Designing a minibinder for a Curtobacterium CdiI protein

The target is a CdiI immunity protein domain-containing protein from Curtobacterium.

Target sequence: MPDDVSPVDLVDLESLTKQYPHSWTLMGAYCTVDWRDEYETAERLYDDAFGRMNRGELEEIDAELGGIAAEYPTDDAIERLLDTIGTGLDPSLDTGRTPVQWLGDLRRHVRGLIDARDA

Starting minibinder: SLSVDGRIARVEAMKQATIEFLAGVEAEIEEDQRYVDEYEDKRARGEASEEDEEYLRYYIRLRSLYEGLAEGLQQWIAAFEDFLARFYEERAQ

The two are predicted to dock like this:
């Protein structure tokens, strides 16, 4: 199992776990291959994953997503990142959006949750 | 559309698989640490070549990368435990 992980994949994984832990956990633990058995849409999954988080935690996630968008600015880069995590979520098949558009949509969703915490 | 008992069983299986993967990652860390210790000892005896120093840097980096992965897998296990706690509470109601 560790022998199947490439050195390039390990560098990306280290970056994710240290810099983007909330995004790493969302994509790896919440978005498993079986997530569609529990959630009709990805947005319902996000609502459950983030539902108990306070404003400060949501702001950390927004910052992470901004950092990911800056580090992975293209469809191909985001696709490689998601493949490296092994996520069960496929932006095109599950949301109808390109990977870049999907990341923006996710970030807007988080911002909506932040705004809801003020109401 | 699983029952709460079905959801618990699924999450317990995912948690166990992650624990098993983590154990393999921890074994890799231990092996890398053994190499680091061997090369550091060689350096301490004044016997390390430039090539030995390159191997030492390589194993230090490799250990660090696997340590990062282990931390990430522990984060997933914690998330699974949170899911289970929520589902156990739901079942008790």
């Amino acid at each position: 199992m560790p022998d199947d992980v490439s050195p390039v994949d390990l560098v990306d994984l280290e970056s994710l776990t240290k810099q983007y832990p909330h995004s790493w956990t969302l994509m790896g633990a919440y978005c498993t291959v079986d997530w569609r058995d529990e959630y009709e849409t990805a947005e319902r999954l996000y609502d459950d994953a983030f539902g108990r988080m306070n404003r400060g935690e949501l702001e950390e996630i927004d910052a992470e997503l901004g950092g990911i968008a800056a580090e992975y600015p293209t469809d191909d880069a985001i696709e490689r990142l998601l493949d490296t995590i092994g996520t069960g979520l496929d932006p095109s098949l599950d949301t109808g959006r390109t990977p870049v558009q999907w990341l923006g949509d996710l970030r807007r969703h988080v911002r909506g949750l932040i705004d809801a915490r003020d109401a | 559309s699983l029952s709460v008992d079905g959801r618990i069983a699924r999450v317990e299986a995912m948690k166990q698989a992650t624990i098993e993967f983590l154990a393999g990652v921890e074994a890799e860390i231990e092996e890398d640490q053994r190499y680091v210790d061997e090369y550091e000892d060689k350096r301490a005896r004044g016997e390390a070549s430039e090539e030995d120093e390159e191997y030492l840097r390589y194993y230090i980096r490799l250990r660090s990368l696997y340590e990062g992965l282990a931390e990430g897998l522990q984060q997933w296990i914690a998330a699974f435990e949170d899911f289970l706690a929520r589902f156990y509470e739901e079942r008790a109601q």

All structures here are computed rather than measured, so every effect on binding is a prediction.

Q: Which better describes the candidate with E28Q and W76Y: a stronger predicted binder than the starting design, or a weaker one?

A: A far weaker one. In the starting design, W76 on the binder's second helix lies against target W24, G28 and A29 and hydrogen-bonds to the W24 backbone. Binder E28, on the first helix, sits near the like charge of target D3. The candidate has no reliable bound arrangement. Tyrosine's smaller ring may fail to reproduce the tryptophan's fit, though this pair alone cannot assign blame. The starting sequence remains the working design.

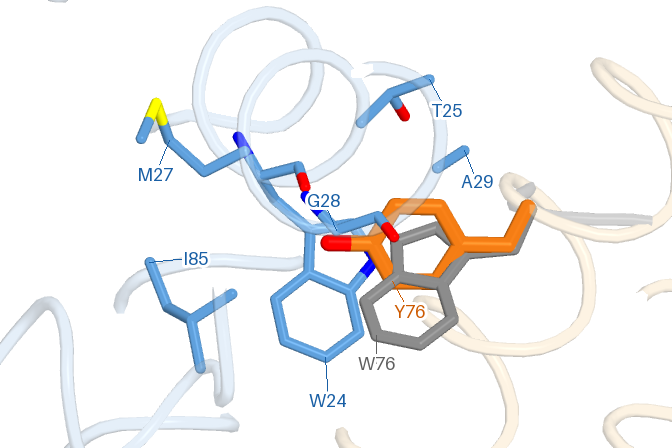
W76Y laid onto the starting pose, with the old side chain gray, the new one orange, and target residues including W24, G28 and A29 blue. The close-ups each come from a single predicted structure, whose polar contacts are dashed; a bond that most other predictions lack is treated as absent in the text.

Q: Do F83M and F87Y together represent an improvement in predicted binding?

A: Yes, a large improvement. On the binder's second helix, F83 rests against target Y30, while the more flexible M83 reaches both Y30 and A29. Binder F87 has no steady partner, but Y87, with its added hydroxyl, hydrogen-bonds to target E38. Elsewhere, binder S64 gains a hydrogen bond to target K18, binder L69 meets target W24, and binder L65 loses target V11. Either replacement could account for the gain, and both enter the working design.

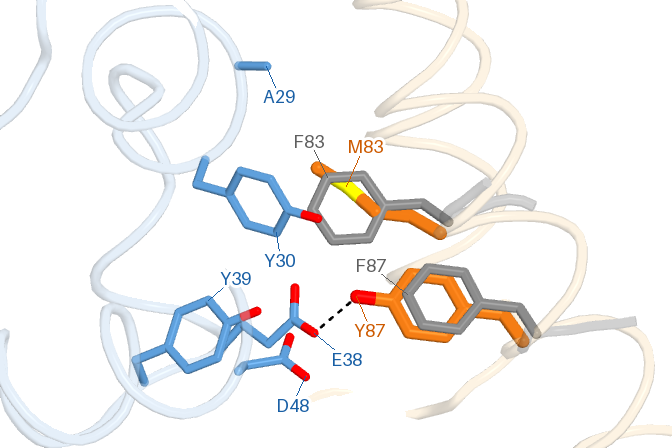
F83M and F87Y with target A29, Y30, E38, Y39 and D48.

Q: Is E28L positive, negative or null for predicted affinity?

A: Null, most likely. Binder E28 now rests against target P2, whereas leucine finds no lasting contact. Binder Y66 also loses its hydrogen bond to the P2 backbone and its contact with target L10. The contacts do not explain why these losses cost so little. The working design keeps E28.

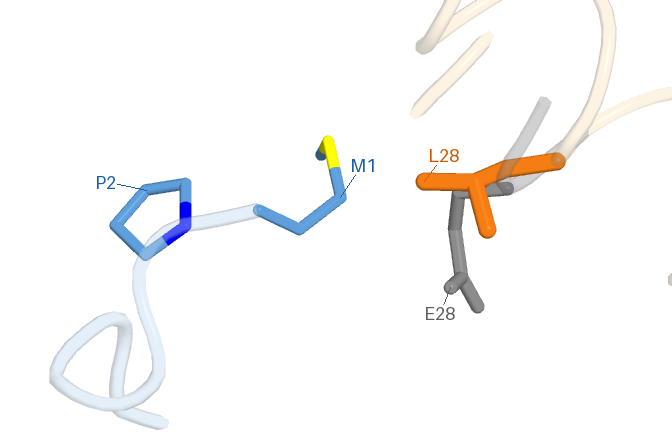
E28L beside target M1 and P2.

Q: How does R7M change affinity for the target?

A: It is predicted to lower it sharply. R7, on the binder's first helix, lies against target E38, and with methionine there the binder cannot be placed with confidence. Methionine is also long but has no charge, so the positive group may matter beside this acidic stretch, even though R7 forms no modelled salt bridge. R7 stays.

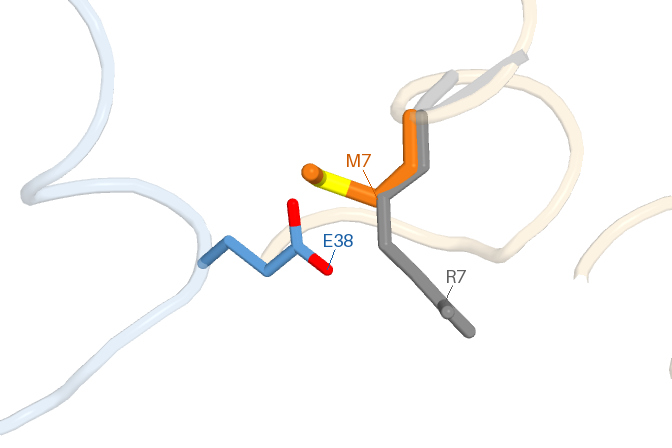
R7M overlaid on the working design's pose, next to target E38.

Q: Is the candidate with E28Q alone expected to be a stronger binder than the working design, or a weaker one?

A: Neither; it is predicted to bind about equally well. Glutamine removes the charge and gives up the contact with target P2, and it is not adopted. This tolerance points to W76Y as the likelier cause of the first candidate's decline, although the working design has changed since then.

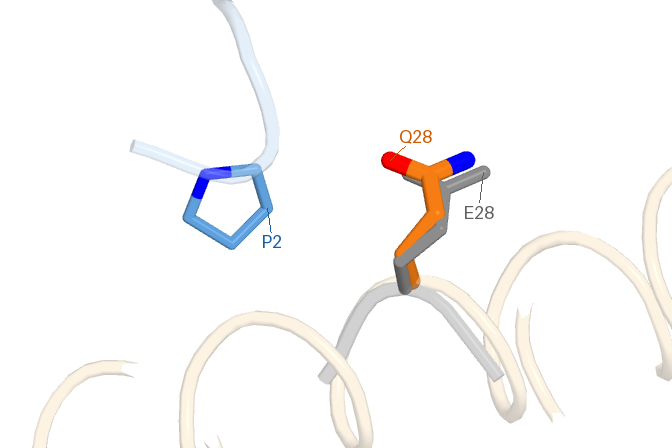
E28Q near target P2.

Q: Does R7Q represent an improvement in binding to the target?

A: No, the prediction is a large regression. Where binder R7 lies along target E38, the glutamine candidate yields no dependable complex. Glutamine can donate hydrogen bonds, but it is shorter and neutral. Since both a greasy and a polar substitute fare badly, arginine's charge, its reach or both appear important. The working design retains it.

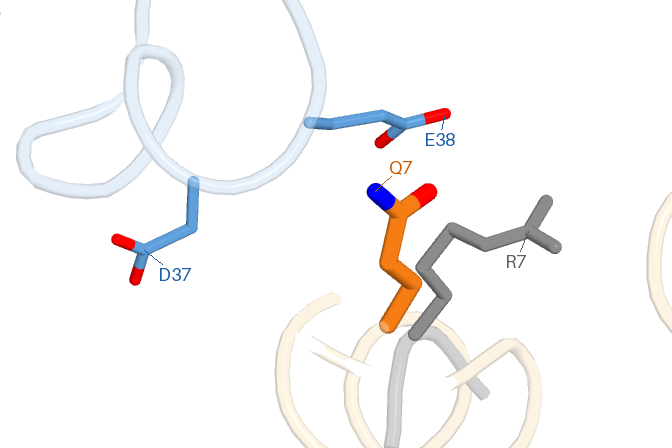
R7Q laid onto the working design's pose, with target D37 and E38.

Q: How does S1L rate for predicted affinity: positive, negative or null?

A: Positive, most likely. S1, in the binder's opening loop, makes no steady contact, while leucine lies across target E38, Y39 and E40. The aromatic ring and the carbon stems of the glutamates plausibly give it a nonpolar surface within a charged region. Binder R10 also trades its salt bridge with target D37 for one with E38, and hydrogen-bonds to target T32. The bond from binder S64 to target K18 is lost, as is the contact of binder M83 with target A29. S1L joins the working design.

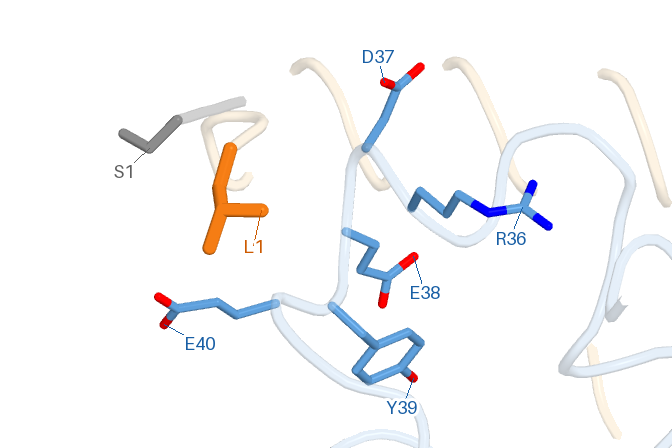
S1L alongside target R36, D37, E38, Y39 and E40.

Q: What does G68M do to modelled affinity?

A: It probably leaves it unchanged. G68, on the binder's second helix, makes a backbone hydrogen bond to target T17. With methionine that bond gives way to packing against target E14, and the two changes may roughly cancel. G68 is kept.

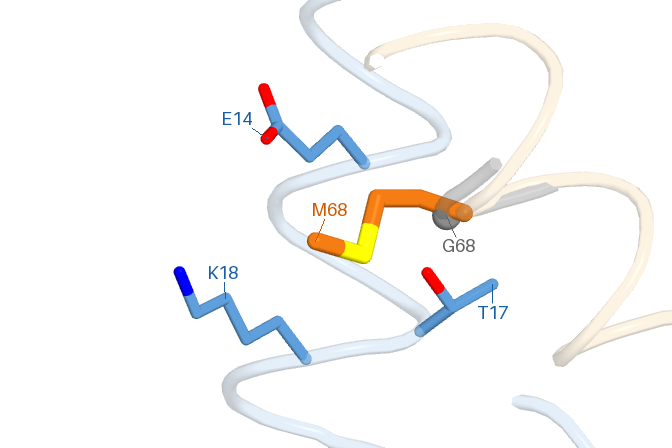
G68M with target E14, T17 and K18.

Q: Do R61Q and L65D together make a stronger predicted binder than the working design, or a weaker one?

A: A much weaker one. On the binder's second helix, R61 forms a salt bridge with target E14, and L65 nestles against target L10, V11 and E14. The candidate settles into no convincing bound position. It removes a favorable charge pair and puts an acid beside both hydrophobic side chains and a glutamate. Either could be harmful, and neither replacement is carried forward.

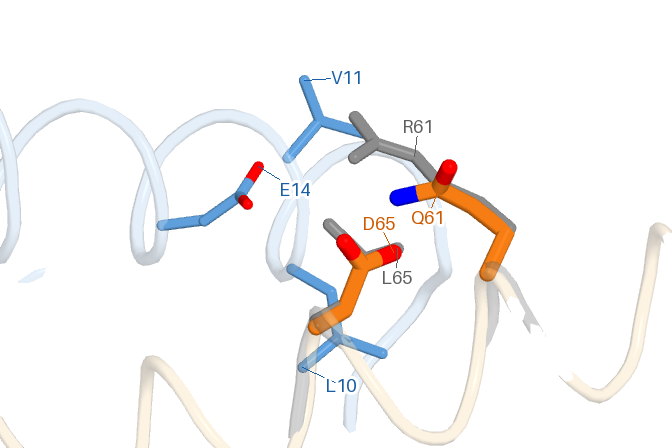
R61Q and L65D overlaid on the working design's pose, facing target L10, V11 and E14.

Q: Is L1V an improvement in computed binding?

A: No, a regression. Binder L1 spans target E38, Y39 and E40, but valine only grazes target D37. Binder R86 also stops packing against target R52. Valine is hydrophobic too, so leucine's advantage over both it and serine probably involves reach. L1 stays.

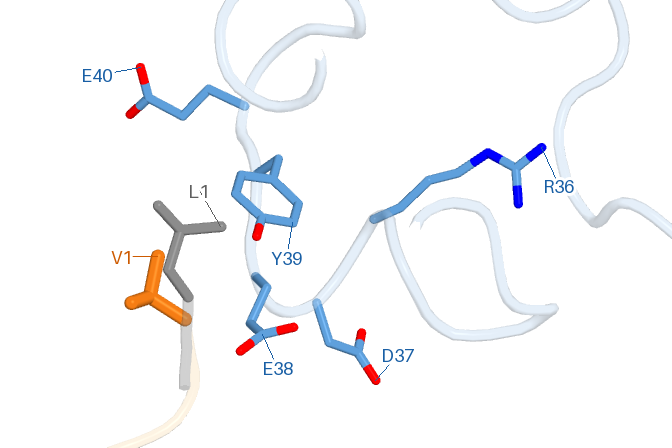
L1V beside the target stretch from R36 to E40.

Q: Is the pairing of L2Y and F80Y positive, negative or null for predicted affinity?

A: Negative, most likely. In the binder's opening loop, L2 touches target D37 and shares a backbone-to-backbone hydrogen bond with it; tyrosine keeps only the packing. On the second helix, Y80 meets target A29 just as F80 does. Binder L1 loses target Y39, binder R10 loses its bond to target T32, and binder Y87 no longer leans on target E38. A disturbed opening loop is a plausible cause, but F80Y may contribute. Both are dropped.

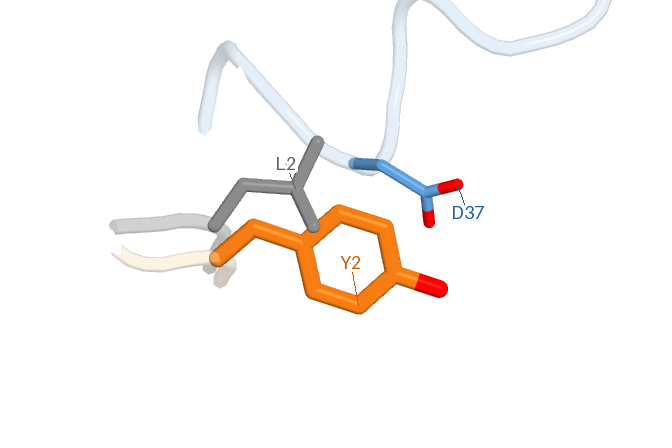
L2Y next to target D37.

Q: How does M14H change the expected affinity?

A: It probably raises it. M14, on the binder's first helix, rests against target T32. Histidine preserves that contact, extends to target D34 and hydrogen-bonds to it. A ring that can both pack and donate a hydrogen bond seems better suited than methionine to this polar loop. Although binder L1 loses its contact with target E38, M14H becomes part of the working design.

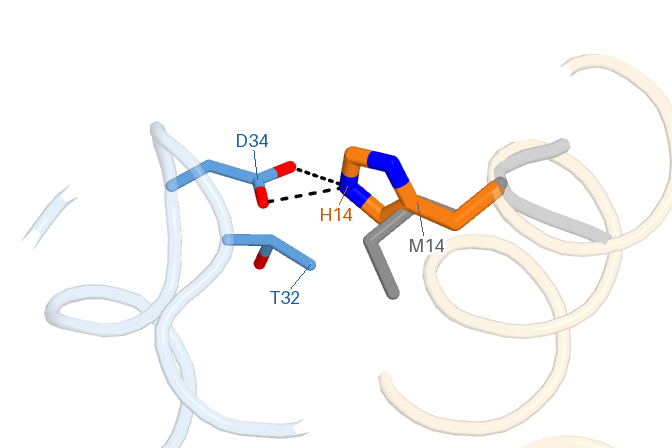
M14H with target T32 and D34.

Q: Which better describes the E28M candidate: a stronger binder than the working design, or a weaker one?

A: Neither; its modelled binding is equivalent. Glutamate and methionine each only brush target P2, and binder L1 regains target E38 without evident benefit. Like leucine and glutamine, methionine suggests that binder position 28 contributes little. E28 remains.

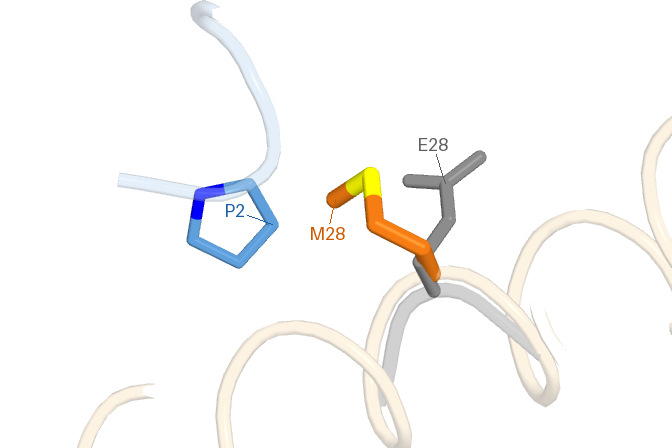
E28M close to target P2.

Q: Do V11M and Q75R together improve predicted binding?

A: No; it is neither better nor worse. On the binder's first helix, position 11 skims target E38 with either side chain. On the second, Q75 lightly touches target T17, P21, W24 and T25, while arginine settles against P21. Binder L1 regains target E38 and binder S64 bonds to target K18, but binder F21 loses target M1 and binder L65 loses target V11. The gains and losses may offset each other, and neither replacement is kept.

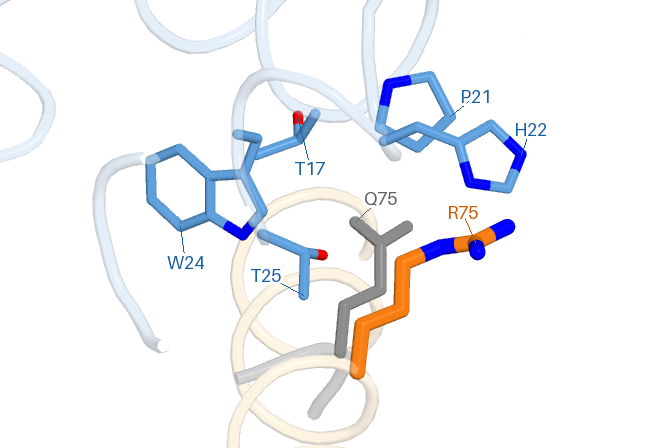
Q75R among target T17, P21, H22, W24 and T25.

Q: On its own, does Q75R rate as positive, negative or null for computed affinity?

A: Null, most likely. Arginine again replaces glancing contacts with packing against target P21, and forms no salt bridge. Binder L1 again picks up target E38, while binder F21 loses target M1. The matching outcome suggests that V11M has little effect in the pair. Q75 stays.

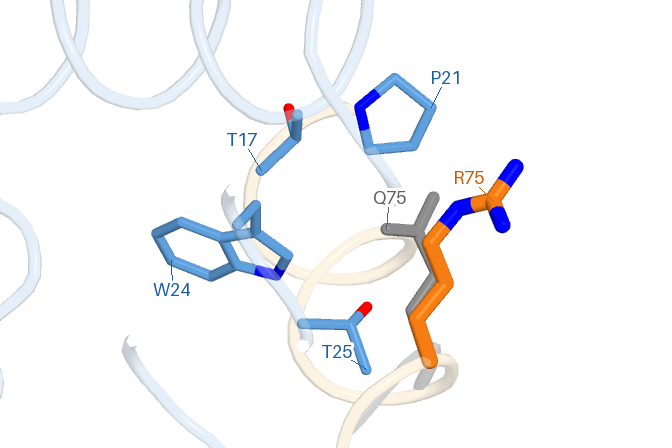
Q75R with target T17, P21, W24 and T25.

Q: How does F21M change predicted affinity for the target?

A: It probably leaves it unchanged. F21, on the binder's first helix, lies against target M1, whereas methionine holds no steady contact. The tip of the target chain may be too mobile for this contact to be worth much. The working design keeps F21.

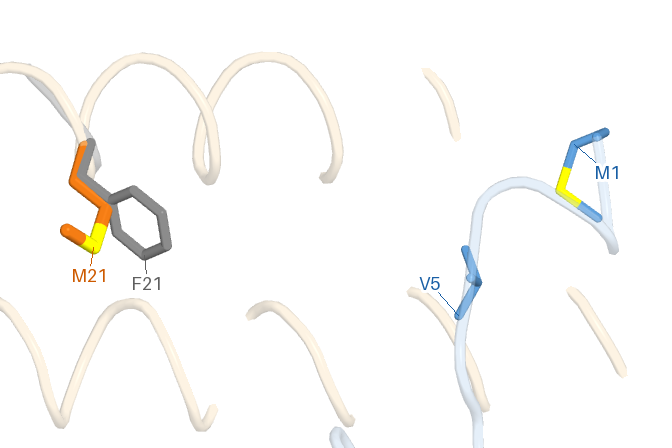
F21M near target M1 and V5.

Q: Which design comes out best overall?

A: The one carrying S1L, M14H, F83M and F87Y. It is predicted to bind far better than the starting design, and its interface is modelled with confidence.

Final sequence: LLSVDGRIARVEAHKQATIEFLAGVEAEIEEDQRYVDEYEDKRARGEASEEDEEYLRYYIRLRSLYEGLAEGLQQWIAAFEDMLARYYEERAQ

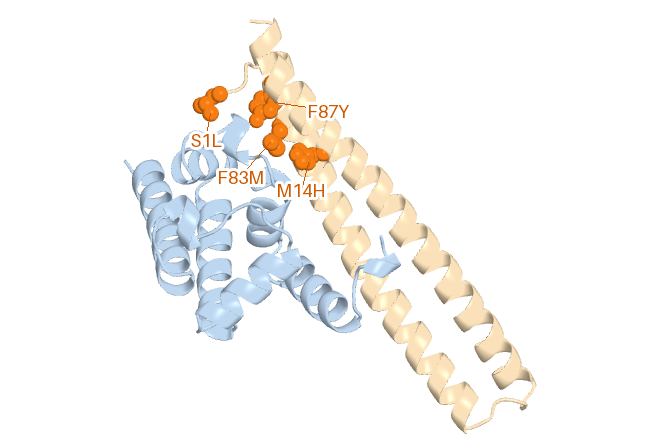
The whole final complex, with the target pale blue, the binder pale orange and the side chains that differ from the start as orange spheres.

Q: What does this target want from a binder?

A: Around target T32 to E40, the predictions favor positive charge and hydrogen-bond donors. Binder R7 lies against target E38, binder R10 forms salt bridges with target D34 and E38, and binder H14 bonds to D34. Binder Y87 bonds to E38 and is favored together with M83, which rests on target Y30. At binder position 1, a hydrophobic side chain with leucine's reach covers target Y39 and E40.

The binder's second helix supplies much of the nonpolar contact: L65, Y66 and L69 cover target L10, V11 and L13, while W76 and F80 cover target W24, G28 and A29. Farther along, binder D82 and R86 pair with target R52 and D48, though neither is tested by replacement.

The predictions argue against neutral substitutes for binder R7 and short side chains at position 1. They also disfavor W76Y, R61Q with L65D, and L2Y with F80Y, although that evidence comes from paired replacements. The changes tried at binder positions 11, 21, 28, 68 and 75 make little predicted difference.